# A minibinder at the surface of a Pseudomonas zinc-finger protein

The target is a transcription factor zinc-finger domain-containing protein from Pseudomonas, or possibly one domain of it: MHCPTCGEYGDLVLLKVKRTGAQVIACTECDSLWKTVDVTTLGEPLLDVADYLREHHLPPKWSELELLRRV

The starting design is a minibinder of 79 residues: NNNKYHLSVKIYIKILNKVLLKATSEQRKQIYDKVIEVIKDKSYSPKERYEKIAKIFDKVSDELLDRFVKLFIKAAASQ

This is the structural model for those sequences.
């Protein structure tokens, strides 16, 4: 499935935050992040990966995330 | 499990070259041969290989590590 913002350039991925176990959807091209795991409810992104990680007091690095699957 | 970490040697080398496009000459000297050695060492599991490569980048630059991880995730998701 492609990122709503990026279109064909953005692949959506389901990720796990390693330290908390939380699951999120993000785009590897524009870093947009959605807190939901339900791709049918994706709206406009209000967060990116760095903002989400900082909000949860984690380093704003992609190495804090683990790929679960392609969406 | 290890399927999500598996990338072919060819794909790993492509990722390495893309990451190092953003690196200084000194960073390339510190990284290239070490990462090539890990990519080609058949004794590592896919997860071990990923983690060893990530550690090599982490010792040098947070920015290069971040670029490596994003490109890895993109490649793994495209398989």
């Amino acid at each position: 499935m492609h990122c709503p913002t990026c279109g064909e350039y953005g692949d959506l991925v389901l990720l796990k935050v390693k330290r908390t176990g939380a699951q999120v959807i993000a785009c590897t091209e524009c870093d947009s992040l959605w807190k939901t795991v339900d791709v049918t409810t994706l709206g406009e992104p209000l967060l990116d990966v760095a903002d989400y990680l900082r909000e949860h007091h984690l380093p704003p690095k992609w190495s804090e995330l683990e790929l679960l699957r392609r969406v | 499990n290890n399927n999500k970490y598996h990338l072919s040697v060819k794909i790993y080398i492509k990722i390495l070259n893309k990451v190092l496009l953003k690196a200084t000459s000194e960073q390339r000297k510190q990284i290239y041969d070490k990462v090539i050695e890990v990519i080609k060492d058949k004794s590592y599991s896919p997860k071990e290989r990923y983690e060893k490569i990530a550690k090599i980048f982490d010792k040098v630059s947070d920015e290069l590590l971040d670029r490596f991880v994003k490109l890895f995730i993109k490649a793994a998701a495209s398989q």

The site spans strands, loops and a helical stretch of the target. It offers the hydrophobic side chains of Val13, Leu15, Trp62 and Leu67, along with acidic residues (Asp11, Glu29, Asp31, Glu66) and basic ones (Lys18, Lys61, Arg70). The binder meets it with its fourth helix and its N-terminal loop.

All structures and outcomes here come from computation, not from experiment. Each variant is made from the incumbent, the best design so far, and an edit is carried forward only if it improves on that design.

## The fourth helix and the N-terminal loop

With Lys70→Glu, the binder's predicted hold on the target loosens sharply. In the incumbent, binder Lys70 forms a salt bridge with target Asp31 and lies against target Trp62. The variant cannot be placed on the target with confidence. Glutamate would bring a negative charge toward Asp31, probably turning attraction into repulsion.

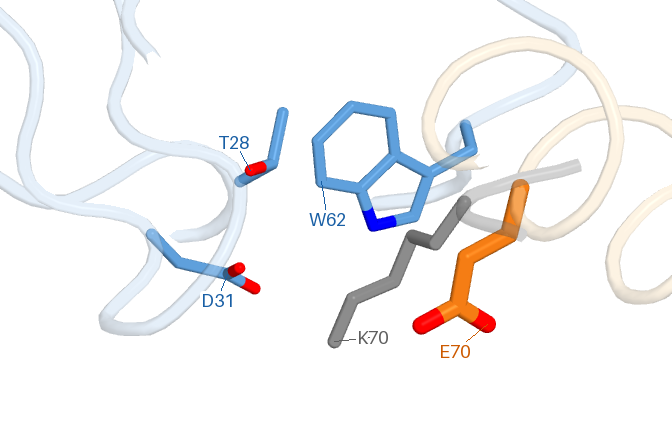
Binder Lys70→Glu, with the old side chain in gray, the new one in orange, and target Thr28, Asp31 and Trp62 in blue. Each close-up shows one of several predicted models, with close polar atoms joined by dashes; the description keeps to bonds found in a majority of the models.

With Asp66→Pro introduced, the binder's computed affinity falls steeply. Asp66, in the fourth helix, rests against target Trp62 and hydrogen bonds to its backbone. No reliable binding mode emerges with proline, whose side chain cannot make that bond and whose ring is likely to distort the helix.

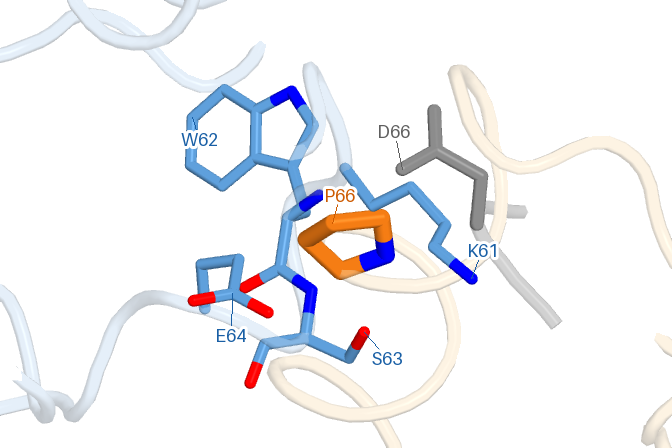
Binder Asp66→Pro, laid onto the earlier design's pose, with target Lys61, Trp62, Ser63 and Glu64.

The Lys4→Arg variant is predicted to bind about as tightly as the incumbent, so the edit is not kept. From the binder's N-terminal loop, Lys4 lies against target Glu66, pairs with its charge, and hydrogen bonds to the backbone of target Leu67. Arginine retains only the salt bridge, which suggests that this position has some latitude in how it meets the target.

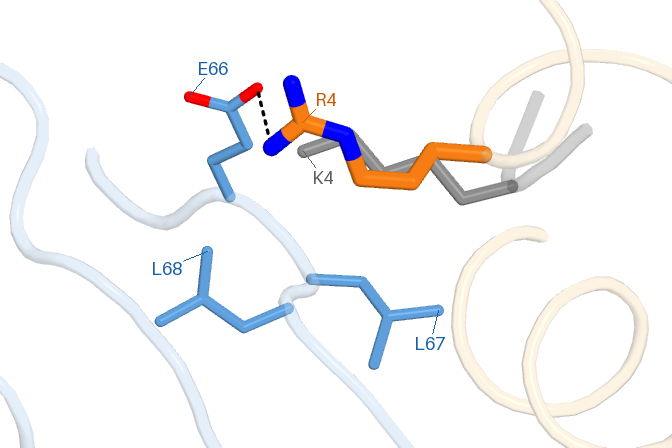
Binder Lys4→Arg beside target Glu66, Leu67 and Leu68.

The next edit is Ser78→Pro, and the result is modelled as a far looser binder. Ser78, near the end of the fourth helix, only grazes target Arg70, yet the variant has no dependable placement. So slight a contact hardly explains the loss. Proline may instead disturb the helical turn that carries the binder's Lys74 and Ala77.

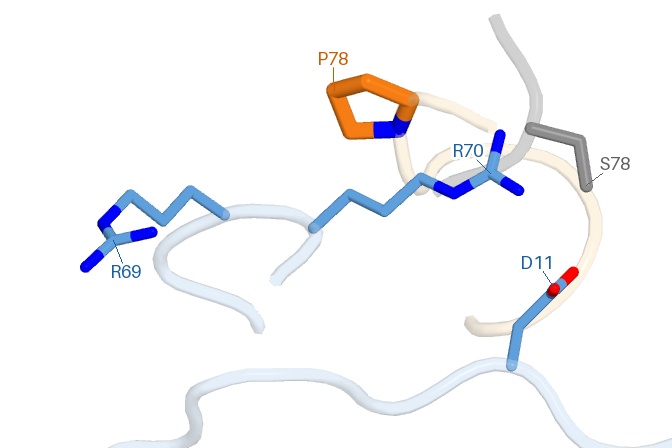
Binder Ser78→Pro, laid onto the earlier design's pose, with target Asp11, Arg69 and Arg70.

## The hydrophobic patch and its charged border

Set against the incumbent, the Ile73→Asn variant is judged far worse in predicted binding. Binder Ile73 reaches from the fourth helix into the patch formed by target Val13, Leu15, Trp62 and Leu67. With asparagine, the arrangement of the complex becomes uncertain. Its amide would presumably have to shed water and find little to hydrogen bond with among these side chains.

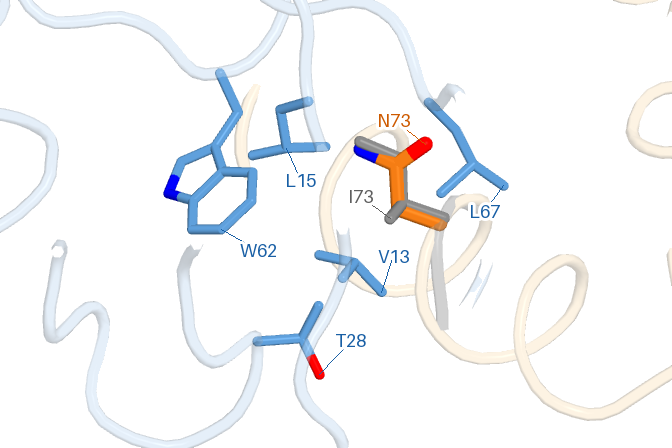
Binder Ile73→Asn among target Val13, Leu15, Thr28, Trp62 and Leu67.

The Lys70→Arg variant is expected to show weaker binding than the incumbent. Arginine preserves both the salt bridge to target Asp31 and the contact with target Trp62. Elsewhere, binder Asp62 settles against target Lys61, and the backbone of binder Ala77 gains a hydrogen bond to target Arg70. These contacts do not explain the decline, though the broad guanidinium group may fit less comfortably than lysine's compact amine.

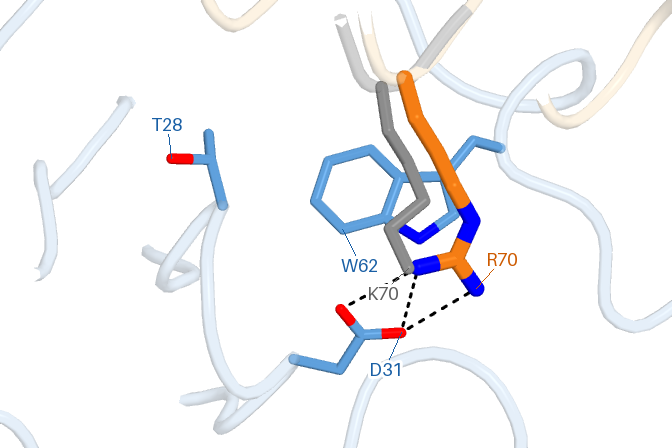
Binder Lys70→Arg with target Thr28, Asp31 and Trp62.

With Lys74→Glu, the binder's modelled grip slackens greatly. Lys74, a helical turn beyond binder Lys70, forms a salt bridge with target Glu29. The replacement puts a carboxylate close to that same acidic residue, so the likely cost is both an attraction removed and a repulsion added.

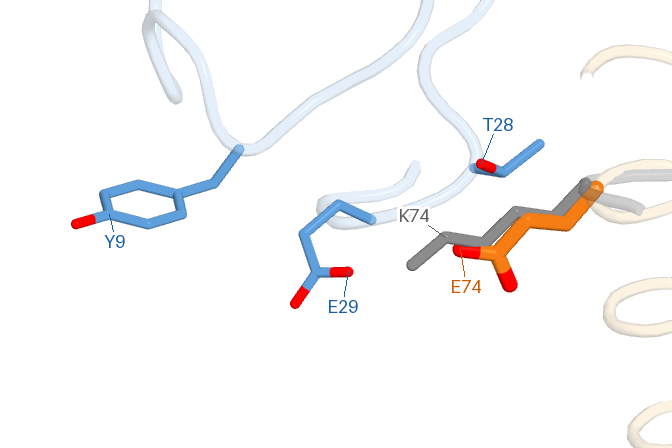
Binder Lys74→Glu with target Tyr9, Thr28 and Glu29.

Once Ala77→Asp is introduced, predicted affinity drops a long way. Binder Ala77, late in the fourth helix, sits against target Arg70. Aspartate might seem a natural partner for that arginine, but no convincing complex results. The space may be too tight for a carboxylate, and the nearby target Asp11 may repel it.

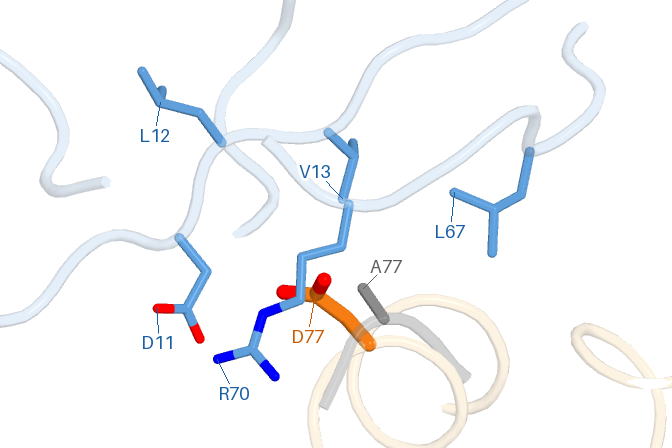
Binder Ala77→Asp with target Asp11, Leu12, Val13, Leu67 and Arg70.

The Ala76→Gly variant is computed to bind much less tightly than the incumbent. Binder Ala76 merely brushes target Leu67, yet without its methyl group the binder finds no well-defined position. Glycine's flexibility makes a helix more costly to form, so the loss plausibly arises within the fourth helix itself.

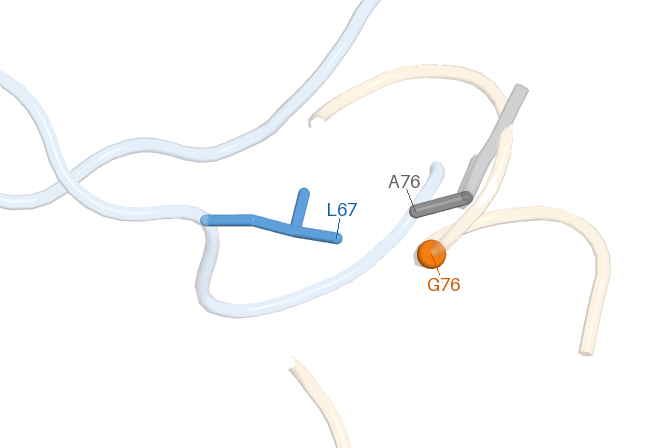
Binder Ala76→Gly beside target Leu67.

When the edit is Ile73→Val, the prediction is a far looser binder. Valine keeps the hydrophobic, branched character of isoleucine and is just one carbon smaller, but the fit against target Val13, Leu15, Trp62 and Leu67 gives way to an uncertain placement. Taken with the asparagine result, this suggests that the patch needs reach as well as nonpolar chemistry.

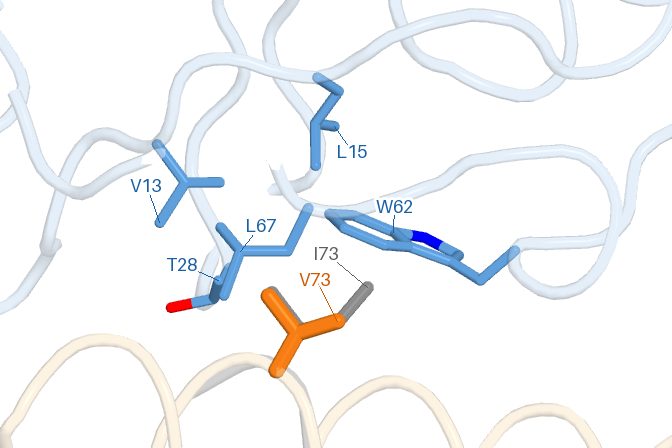
Binder Ile73→Val among target Val13, Leu15, Thr28, Trp62 and Leu67.

## Around target Trp62 and Ser63

The Asp66→Tyr variant compares very poorly with the incumbent in computed binding. An aromatic ring could in principle stack on target Trp62, but no trustworthy binding mode appears. Tyrosine is probably too bulky to reproduce aspartate's close approach to the Trp62 backbone. Like proline, it also removes a negative charge near target Lys61.

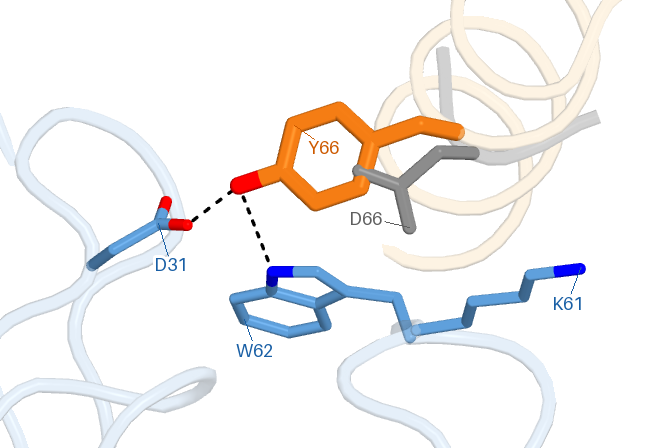
Binder Asp66→Tyr with target Asp31, Lys61 and Trp62.

The Ala54→Val variant is expected to bind far more strongly, and it becomes the incumbent. Ala54, in the binder's third helix, has no steady contact with the target, and valine only skims target Ser63. The clearer changes lie elsewhere: binder Tyr5 gains a hydrogen bond to target Glu66, and binder Glu51 gains a salt bridge to target Lys18. The larger side chain may adjust how the binder's helices sit, bringing these outlying groups within reach.

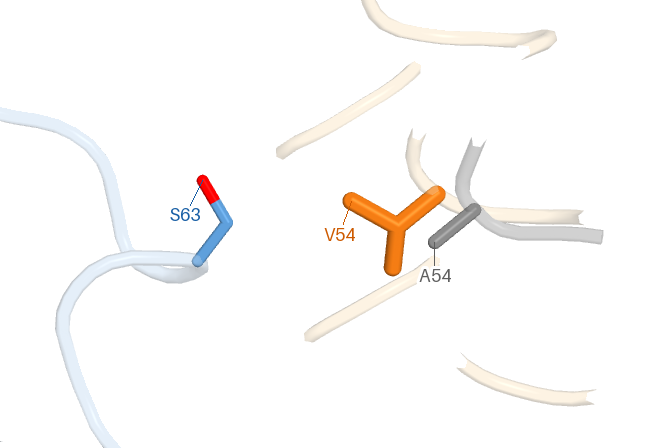
Binder Ala54→Val beside target Ser63.

With Lys70→Ala, made in the design that now carries Val54, the predicted hold loosens drastically. Alanine can neither pair with target Asp31 nor extend along target Trp62 as lysine does, and the binder's position is left unresolved. Glutamate, arginine and alanine together imply that positive charge matters greatly here, and that lysine's shape delivers it best.

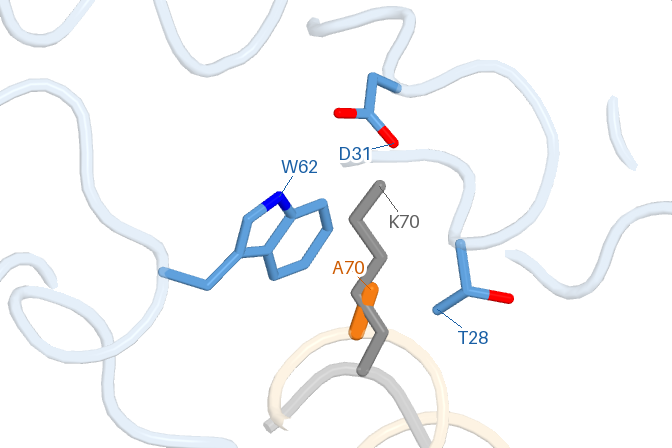
Binder Lys70→Ala with target Thr28, Asp31 and Trp62.

## The target strand at Glu66 and Leu67

With Lys4→Asn introduced, the computed affinity rises, and the new incumbent carries both Asn4 and Val54. Asparagine gives up the salt bridge to target Glu66 but keeps the hydrogen bond to the backbone of target Leu67. Binder Lys74 meanwhile gains a salt bridge to target Asp11. A short, neutral amide may make the backbone bond with less loss of freedom than lysine, although the distant ion pair could also contribute.

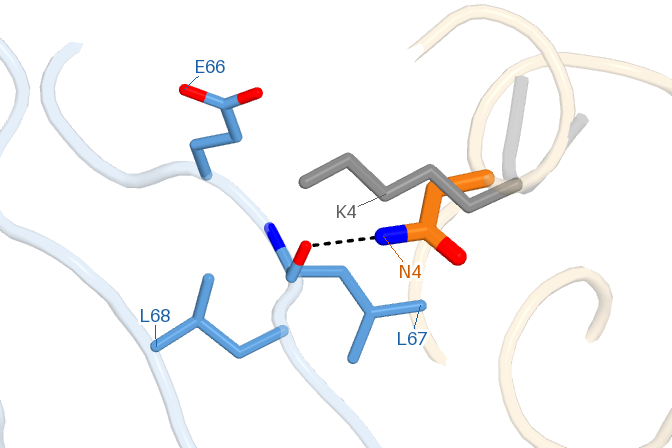
Binder Lys4→Asn beside target Glu66, Leu67 and Leu68.

## The fourth helix along target Lys61 to Ser63

The Leu65→His variant is predicted to bind less tightly than this incumbent. Binder Leu65 makes only glancing contact with target Lys61 and Ser63, whereas histidine presses against both and hydrogen bonds to Ser63. Binder Lys74, however, switches from target Asp11 to Glu29. The added contacts may not repay that rearrangement or the cost of partly burying a polar ring.

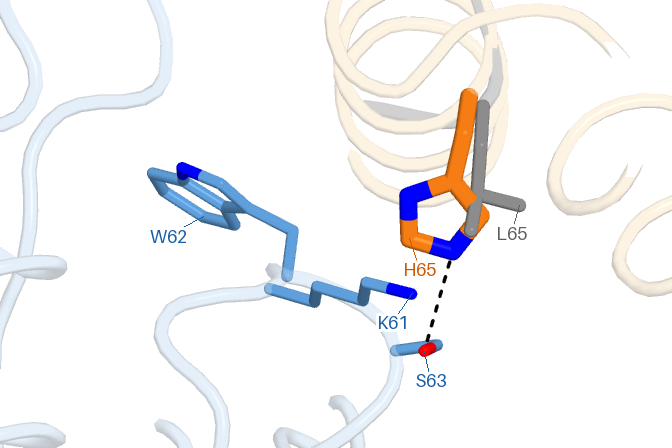
Binder Leu65→His with target Lys61, Trp62 and Ser63.

The edit Val69→Ala yields a looser binder in the model. Binder Val69 lies against target Trp62 and Ser63, and alanine still touches both, but the surrounding contacts shift. Binder Ile73 leaves target Val13 and Leu15 and meets target Leu65, while binder Asp66 no longer rests on Trp62. Binder Asp62 and Leu65 close in on target Lys61 and Ser63, respectively. Valine appears to act as a spacer that keeps the helix properly seated over the hydrophobic patch.

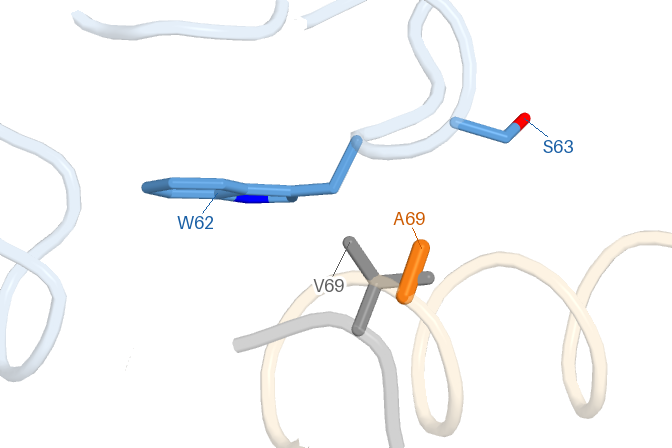
Binder Val69→Ala with target Trp62 and Ser63.

The Asp66→Ser variant is expected to show much weaker binding than the incumbent. Serine keeps the hydrogen bond to the backbone of target Trp62 but loses the packing against that residue, and binder Lys74 again trades target Asp11 for Glu29. The hydrogen bond alone seems insufficient. Proline, tyrosine and serine all point to a need for aspartate's combination of size and charge.

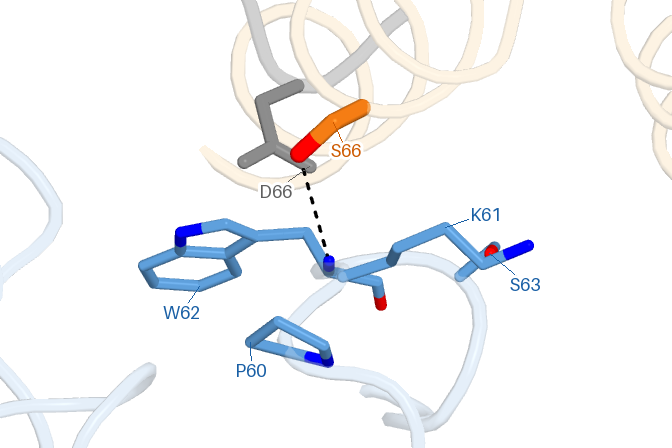
Binder Asp66→Ser with target Pro60, Lys61, Trp62 and Ser63.

## The interface as a whole

The best design carries Lys4→Asn and Ala54→Val. It is predicted to bind far better than the starting design, and its interface is modelled with confidence.

Its sequence is: NNNNYHLSVKIYIKILNKVLLKATSEQRKQIYDKVIEVIKDKSYSPKERYEKIVKIFDKVSDELLDRFVKLFIKAAASQ

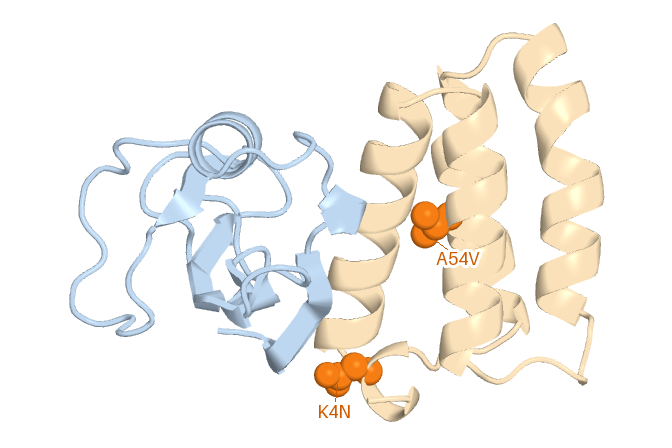
The whole final complex, with the target in pale blue, the binder in pale orange, and the side chains from Lys4→Asn and Ala54→Val as orange spheres.

The predictions favor an intact fourth helix fitted closely around target Trp62. On that helix, Ile73 supplies a full-sized hydrophobic side chain for target Val13, Leu15, Trp62 and Leu67, and Val69 supplies moderate bulk against Trp62 and Ser63. Binder position 66 is best served by aspartate, bonded to the Trp62 backbone, and position 70 by lysine, which lies along target Thr28 and Trp62 and pairs with Asp31. Binder position 74 favors a positive charge, paired with target Asp11 in the best design, and position 77 a small, neutral residue against target Leu67 and Arg70.

At the margins, the predictions favor valine at binder position 54 and asparagine at position 4, where it bonds to the backbone of target Leu67. Binder Tyr5 meets target Glu66, binder Glu51 pairs with target Lys18, and binder Asp58 and Asp62 pair with target Lys61, though no variant edits these residues.

The changes predicted to do harm lie in the binder's fourth helix: proline or glycine where tried, reversed charge at 70 or 74, smaller side chains at 69 or 73, a polar group at 73, an acid at 77 and histidine at 65. Even close substitutes, such as valine for Ile73 or arginine for Lys70, are best avoided on this face.